# Mutations in a nanobody against a VapC family toxin

The starting design was a 114-residue nanobody (VHH) modelled against a type II toxin-antitoxin system VapC family toxin from Acidobacteriota. All structures and changes in binding were computed, not measured.

Target sequence: MEKIIVDSSVAVKWFVIETDSIKAKQVLLEYKQGLWEFLAPDLIYAEYGNIIWKKQVFQGFDANDANSAIKDFQNIQFTMTPARSVFKEAFQIAVKYKRTFYDSLYLALSVRENCRFVTAGERFYNSVRADFPNIILLSNWQ

Starting design: QVQLVETGGGLVQPGGSLRLSCTASGFTVSSYIMTWYRQAPGKQRELVAVISASSGTTNYTDSVRGRFTISRDNTKNMVYLQMNSLKPEDTAVYYCNVDGRGSWGQGTQVTVSS

Predicted starting complex, target first:
Amino acid sequence: MEKIIVDSSVAVKWFVIETDSIKAKQVLLEYKQGLWEFLAPDLIYAEYGNIIWKKQVFQGFDANDANSAIKDFQNIQFTMTPARSVFKEAFQIAVKYKRTFYDSLYLALSVRENCRFVTAGERFYNSVRADFPNIILLSNWQ
Amino acid sequence: QVQLVETGGGLVQPGGSLRLSCTASGFTVSSYIMTWYRQAPGKQRELVAVISASSGTTNYTDSVRGRFTISRDNTKNMVYLQMNSLKPEDTAVYYCNVDGRGSWGQGTQVTVSS
């Protein structure tokens, strides 16, 4: 079982049908088949919940679909890492590449764990890909 | 306990049609995103089609788009896969699943052969 990091941009696509949800579900299928141990900073639950909340409250997302997305995500097991443990590394990344601290927590964790990080965040991916070969854009997932 | 039973598979000629059914028990299909997968001999299981819990939003892998249609009947607690214009490469065991829960049924065999 190999370690992999996914962020909330990928996880939302598991249970919300949108662009690249087929690719995201392929990553989830591999996890369900025992290929992956999912790692993430502990903030992933707060991010996921906030994304679904915004979709329902401000974007007209169906309430039953939102409830389903929350329930299904709760069943996915992550090996959680406190943000505190990668805090300094994440800050250095965020400052250097002018990206959010939140996105940088995932990348910092992938460097520490020496494992792949899959994101749907194209802007973040493009900002760091030259220096961080373990980051993978979801749309390129094989 | 969550159980999924796939039916409707069979032997069909290229260009033919089949309708697969997924009967769910232990949960309500209208509360969960539902997905059809398939697995050809010697290959990894792959996603085919997905339908939202409530809104009726669907998506498909590129190889079946325009030929397959996923749907649900909440009164019967069932999910369907209508497969038209079948090709030999569609030959596989087909499974339905609730992705957040991970249980697999035995699947139903679809064989497309002259």

Residues are numbered sequentially along each chain, not by an antibody scheme. The binder's Ile33, Leu47 and Val50 lay over a patch formed by target Phe15, Ile17, Ile22 and Lys25. Serines in CDR2 hydrogen-bonded to target Asp62 and Asp65, while Asp99 in CDR3 paired with target Lys25 and Lys32. Each mutant was made from, and compared with, the best design so far, called the parent sequence.

## Y32L and S55F

Tyr32 in CDR1 rested against target Asp72, and Ser55 in CDR2 touched target Asp62 and hydrogen-bonded to Asp65. Binding of the double mutant was expected to be far weaker than the parent sequence's. It could not be placed reliably on the target. Losing a hydroxyl beside acidic residues may have hurt, but the mutations were not separated.

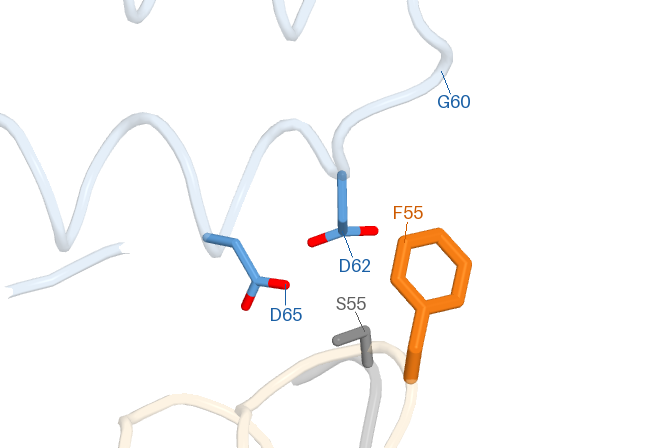
S55F near target Gly60, Asp62 and Asp65, with the old side chain gray, the new one orange and target residues blue. These views use one predicted model apiece and draw its polar contacts as dashes; only those that persist from model to model count as bonds in the text.

## V29F and G100N

Val29 in CDR1 had no lasting target contact, while the backbone of Gly100 in CDR3 hydrogen-bonded to target Asn75. Predicted binding was lower. Phe29 made no lasting contact either, and Asn100 bonded to the backbone of target Asp72 instead. Binder Ser54 lost its bond to target Asp62, suggesting a disturbance that reached CDR2.

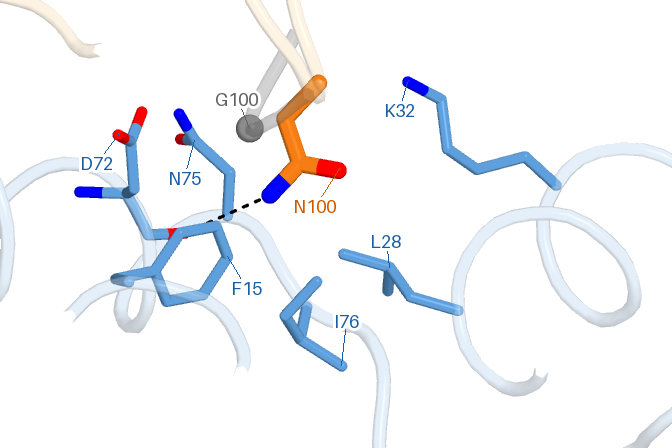
G100N with target Lys32, Asp72 and Asn75.

## N59D

Asn59 in CDR2 lay against target Ile22. Modelled engagement of the target persisted essentially unchanged. Asp59 kept the same contact, so the added charge apparently mattered little in this pose.

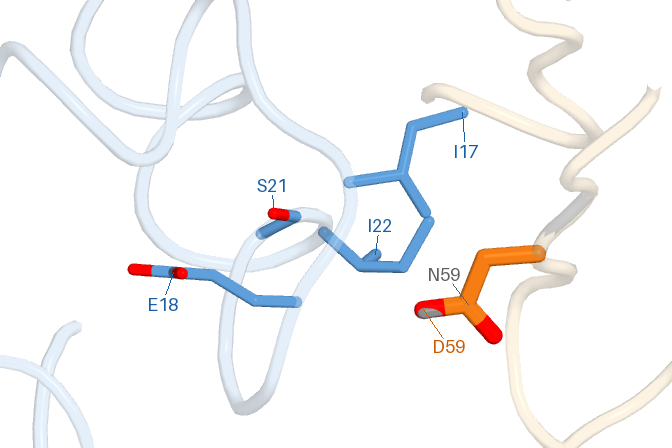
N59D with target Ile17, Ser21 and Ile22.

## D99T

Asp99 in CDR3 formed salt bridges with target Lys25 and Lys32. Versus the parent sequence, this mutant was predicted to be much the weaker binder. Thr99 touched target Phe15 and hydrogen-bonded to Lys25, but a neutral hydroxyl was probably a poor substitute for a carboxylate between two lysines.

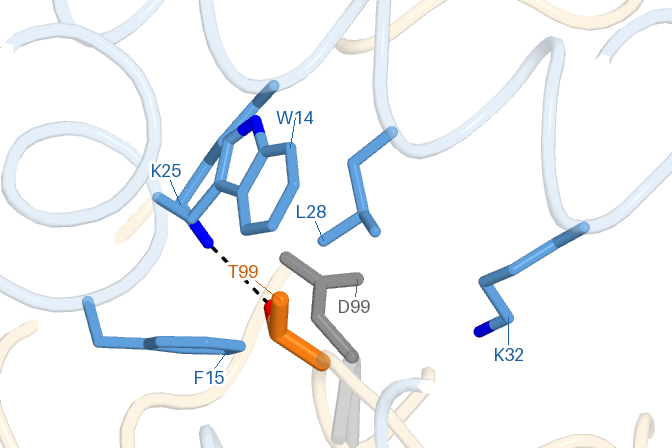
D99T with target Phe15, Lys25 and Lys32.

## S55G and D99Y

These mutations replaced the serine bonded to target Asp65 and the aspartate paired with target Lys25 and Lys32. The mutant badly underperformed the parent sequence in the prediction. No dependable pose emerged. Losing the charge at position 99 could account for this, though Gly55 may have contributed.

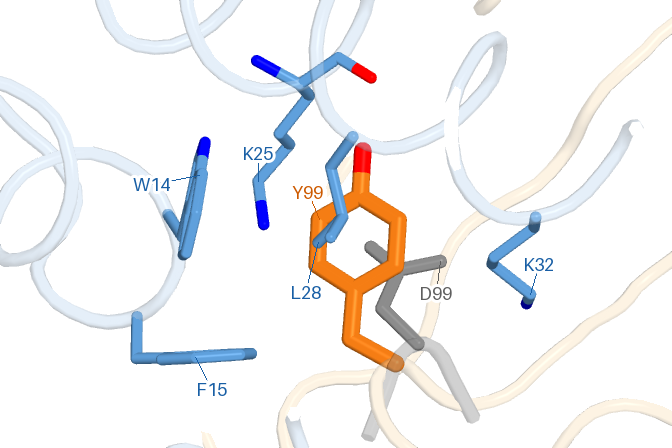
D99Y with target Phe15, Lys25 and Lys32.

## V50Y and A53S

In CDR2, Val50 contacted target Ile17 and Lys25, and the Ala53 backbone bonded to target Asp65. Binding was expected to be weaker than the parent sequence's. Tyr50 also reached target Ile22 and Ser53 bonded to target Asp65 and Ser68, but binder Ile33 came away from target Ile17. The large ring may have crowded the hydrophobic patch.

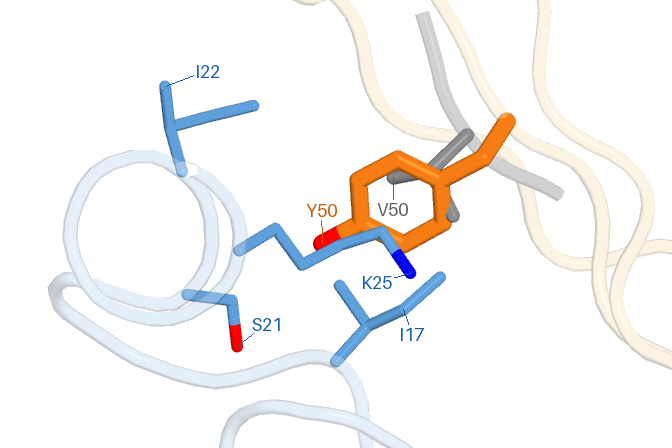
V50Y with target Ile17, Ile22 and Lys25.

## S52K

Ser52 in CDR2 only grazed target Ile17 and Asp65. With lysine there, computed binding was far lower. The mutant had no trustworthy pose, so contacts offered no explanation. The site may lack room for a long, positive side chain.

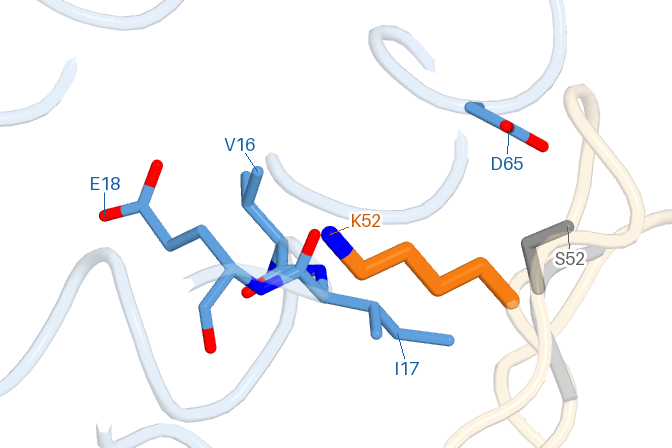
S52K laid onto the parent's pose, with target Val16, Ile17, Glu18 and Asp65.

## N59S

This mutation shortened Asn59, which touched target Ile22. Predicted engagement stayed about the same. Ser59 merely brushed target Ile17 and Ile22, implying that the asparagine's packing had contributed little.

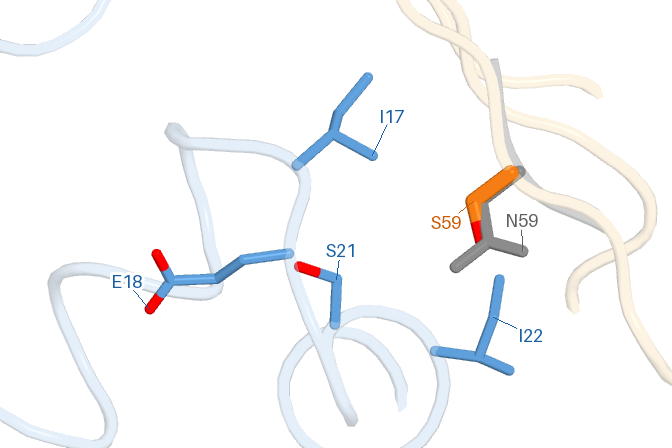
N59S with target Ile17, Ser21 and Ile22.

## T57L and G102F

Thr57 in CDR2 sat on target Ile17, and Gly102 in CDR3 skimmed target Lys32. The mutant was predicted to bind about as well as the parent sequence, which was retained. Leu57 still touched target Ile17 and Phe102 lay against target Tyr31 and Lys32, but binder Asn97 and Asp99 lost their polar links to that lysine. The gains and losses may have cancelled.

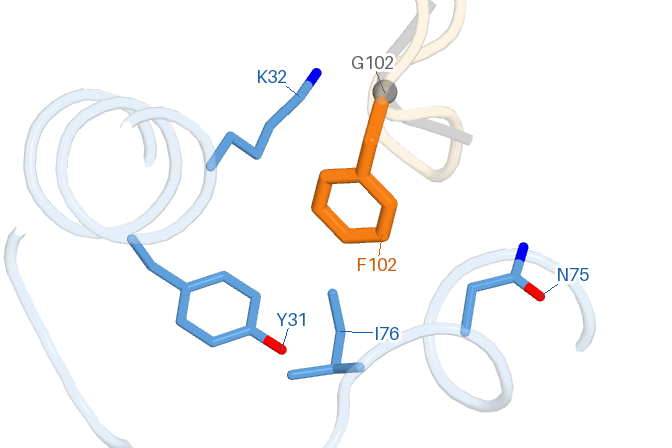
G102F with target Tyr31 and Lys32.

## I33W and A53R

Ile33 in CDR1 nestled against target Phe15 and Ile17, and Ala53 bonded to target Asp65 through its backbone. The mutant fell far short of the parent sequence in modelled binding. Its position on the target was uncertain. Tryptophan may have been too bulky for the patch, though it was never tested alone.

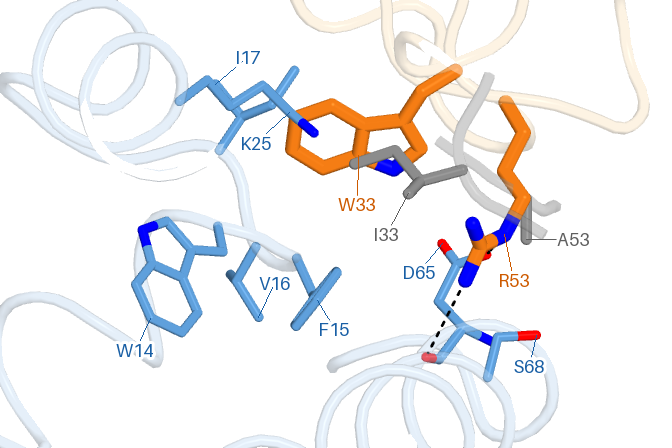
I33W and A53R with target Phe15, Ile17, Asp65 and Ser68.

## A53R and N59D

Ala53 offered only its backbone bond to target Asp65, and Asn59 only its contact with target Ile22. Binding was expected to be stronger, and this mutant became the parent sequence.

The pose shifted. Arg53 stretched along target Asp65 and Ser68, formed a salt bridge with Asp72 and bonded to the Phe15 backbone. Asp59 bonded to the backbone of target Asp20, Ser21 and Ile22, at the start of a helix, where exposed amide groups suit a carboxylate. Since N59D alone had been neutral, the gain probably needed Arg53, either by itself or through a pose that let both residues engage.

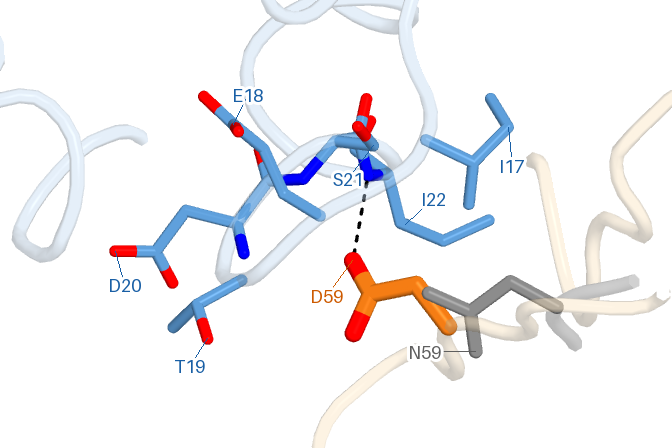
N59D with target Asp20, Ser21 and Ile22.

## T57S and G100D

Thr57 touched target Ile17, while Gly100 no longer had a lasting contact. Predicted engagement intensified, and both mutations were carried forward. Ser57 stayed on target Ile17, and Asp100 took over the salt bridge to target Lys25 from binder Asp99. Position 100 may have been better placed for that lysine in the shifted pose, although neither mutation was isolated.

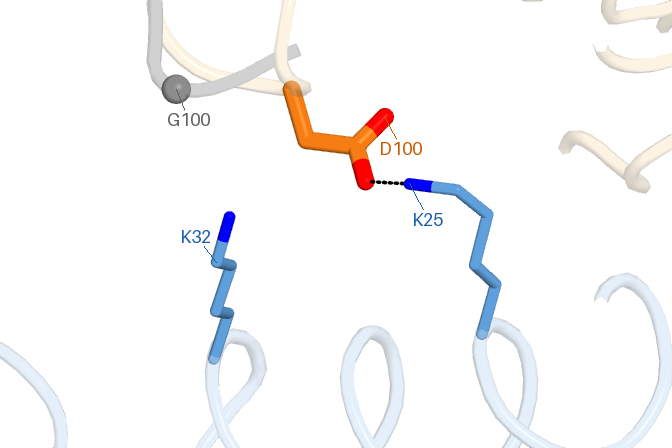
G100D with target Lys25 and Lys32, the earlier binder laid onto the mutant's pose.

## V50D and I51L

Val50 now contacted target Ile17, Ile22 and Lys25, while its neighbour Ile51 scarcely reached target Ile17. Versus the parent sequence, the mutant was predicted to be the weaker binder. Leu51 remained marginal, and Asp50 kept the valine's contacts and added a salt bridge to target Lys25. Burying a charge between two isoleucines plausibly cost more than the bridge returned.

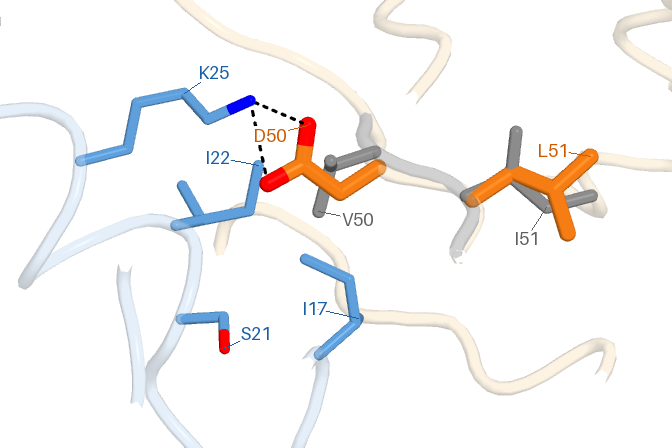
V50D and I51L with target Ile17, Ile22 and Lys25.

## S52D

Since the pose shift, Ser52 had rested against target Ile17. The aspartate mutant was computed to outbind the parent sequence and replaced it. Asp52 kept the packing and added a hydrogen bond to the Ile17 backbone, while binder Ser54 came into contact with target Asp62. A short carboxylate seemed well placed to accept a bond from the main chain.

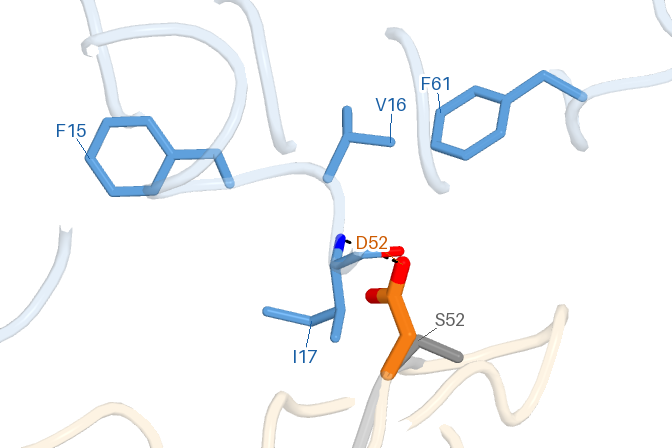
S52D with target Phe15, Val16 and Ile17.

## V50H and S54G

Val50 lay among target Ile17, Ile22 and Lys25, and Ser54 touched target Asp62 and hydrogen-bonded to Asp65. Predicted binding was lower. His50 bonded to target Ser21 but left Lys25, Gly54 held no lasting contact, and binder Arg53 lost its salt bridge to target Asp72. Either mutation could have been responsible.

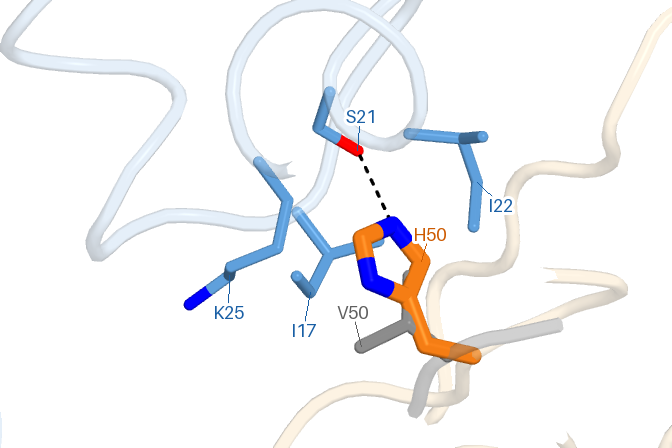
V50H with target Ile17, Ser21, Ile22 and Lys25.

## D52L

Asp52 touched target Ile17 and bonded to its backbone. With leucine, binding was expected to be far weaker than the parent sequence's. Leu52 kept the packing but could not make the bond, and binder Arg53 lost its contacts with target Phe15 and Asp65. Together with the serine and lysine results, this suggested a site for a small hydrogen-bond acceptor.

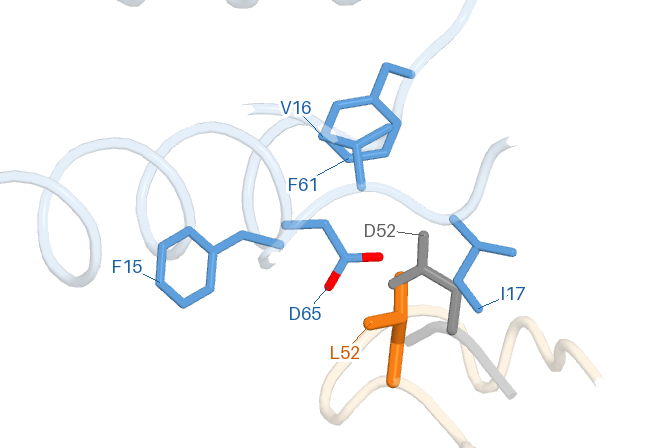
D52L with target Phe15, Ile17 and Asp65.

## The design with S52D, A53R, T57S, N59D and G100D

The best design carried these five mutations. It had a confidently modelled interface and was predicted to bind far better than the starting design.

Final sequence: QVQLVETGGGLVQPGGSLRLSCTASGFTVSSYIMTWYRQAPGKQRELVAVIDRSSGSTDYTDSVRGRFTISRDNTKNMVYLQMNSLKPEDTAVYYCNVDDRGSWGQGTQVTVSS

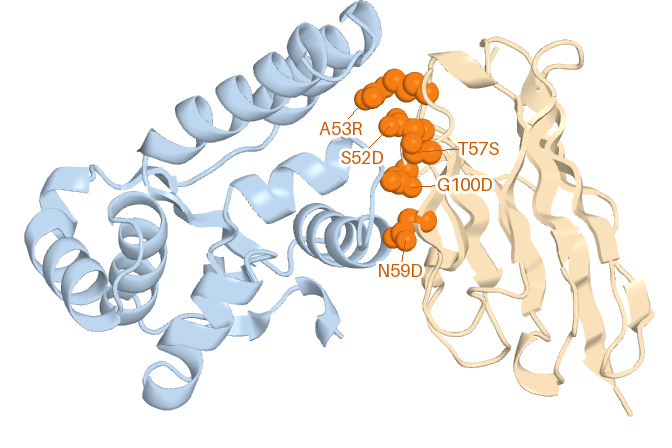
The final complex, with the target pale blue, the binder pale orange and side chains that differ from the start as orange spheres.

## What the predictions favored

The predictions favored modest hydrophobic side chains at binder Ile33, Leu47 and Val50, covering the patch around target Phe15, Ile17 and Ile22. Around these, they favored polar groups that reached the target's backbone: Asp52 to Ile17, Arg53 to Phe15, and Asp59 to the stretch from Asp20 to Ile22. Binder Ser54 supplied hydrogen bonds to target Asp65, and Ser57 added packing on target Ile17.

Complementary charges completed the modelled interface, with binder Arg53 meeting target Asp72 and the binder's framework Asp62 meeting target Lys23. Every parent sequence also offered target Lys25 a CDR3 carboxylate, first from position 99 and then from 100.

The predictions disfavored lysine or leucine at position 52, and removing the CDR3 acid without a replacement. Mutants with tryptophan at 33, with tyrosine, histidine or aspartate at 50, or without the serine at 54 or 55 also fared worse, though each carried a second mutation.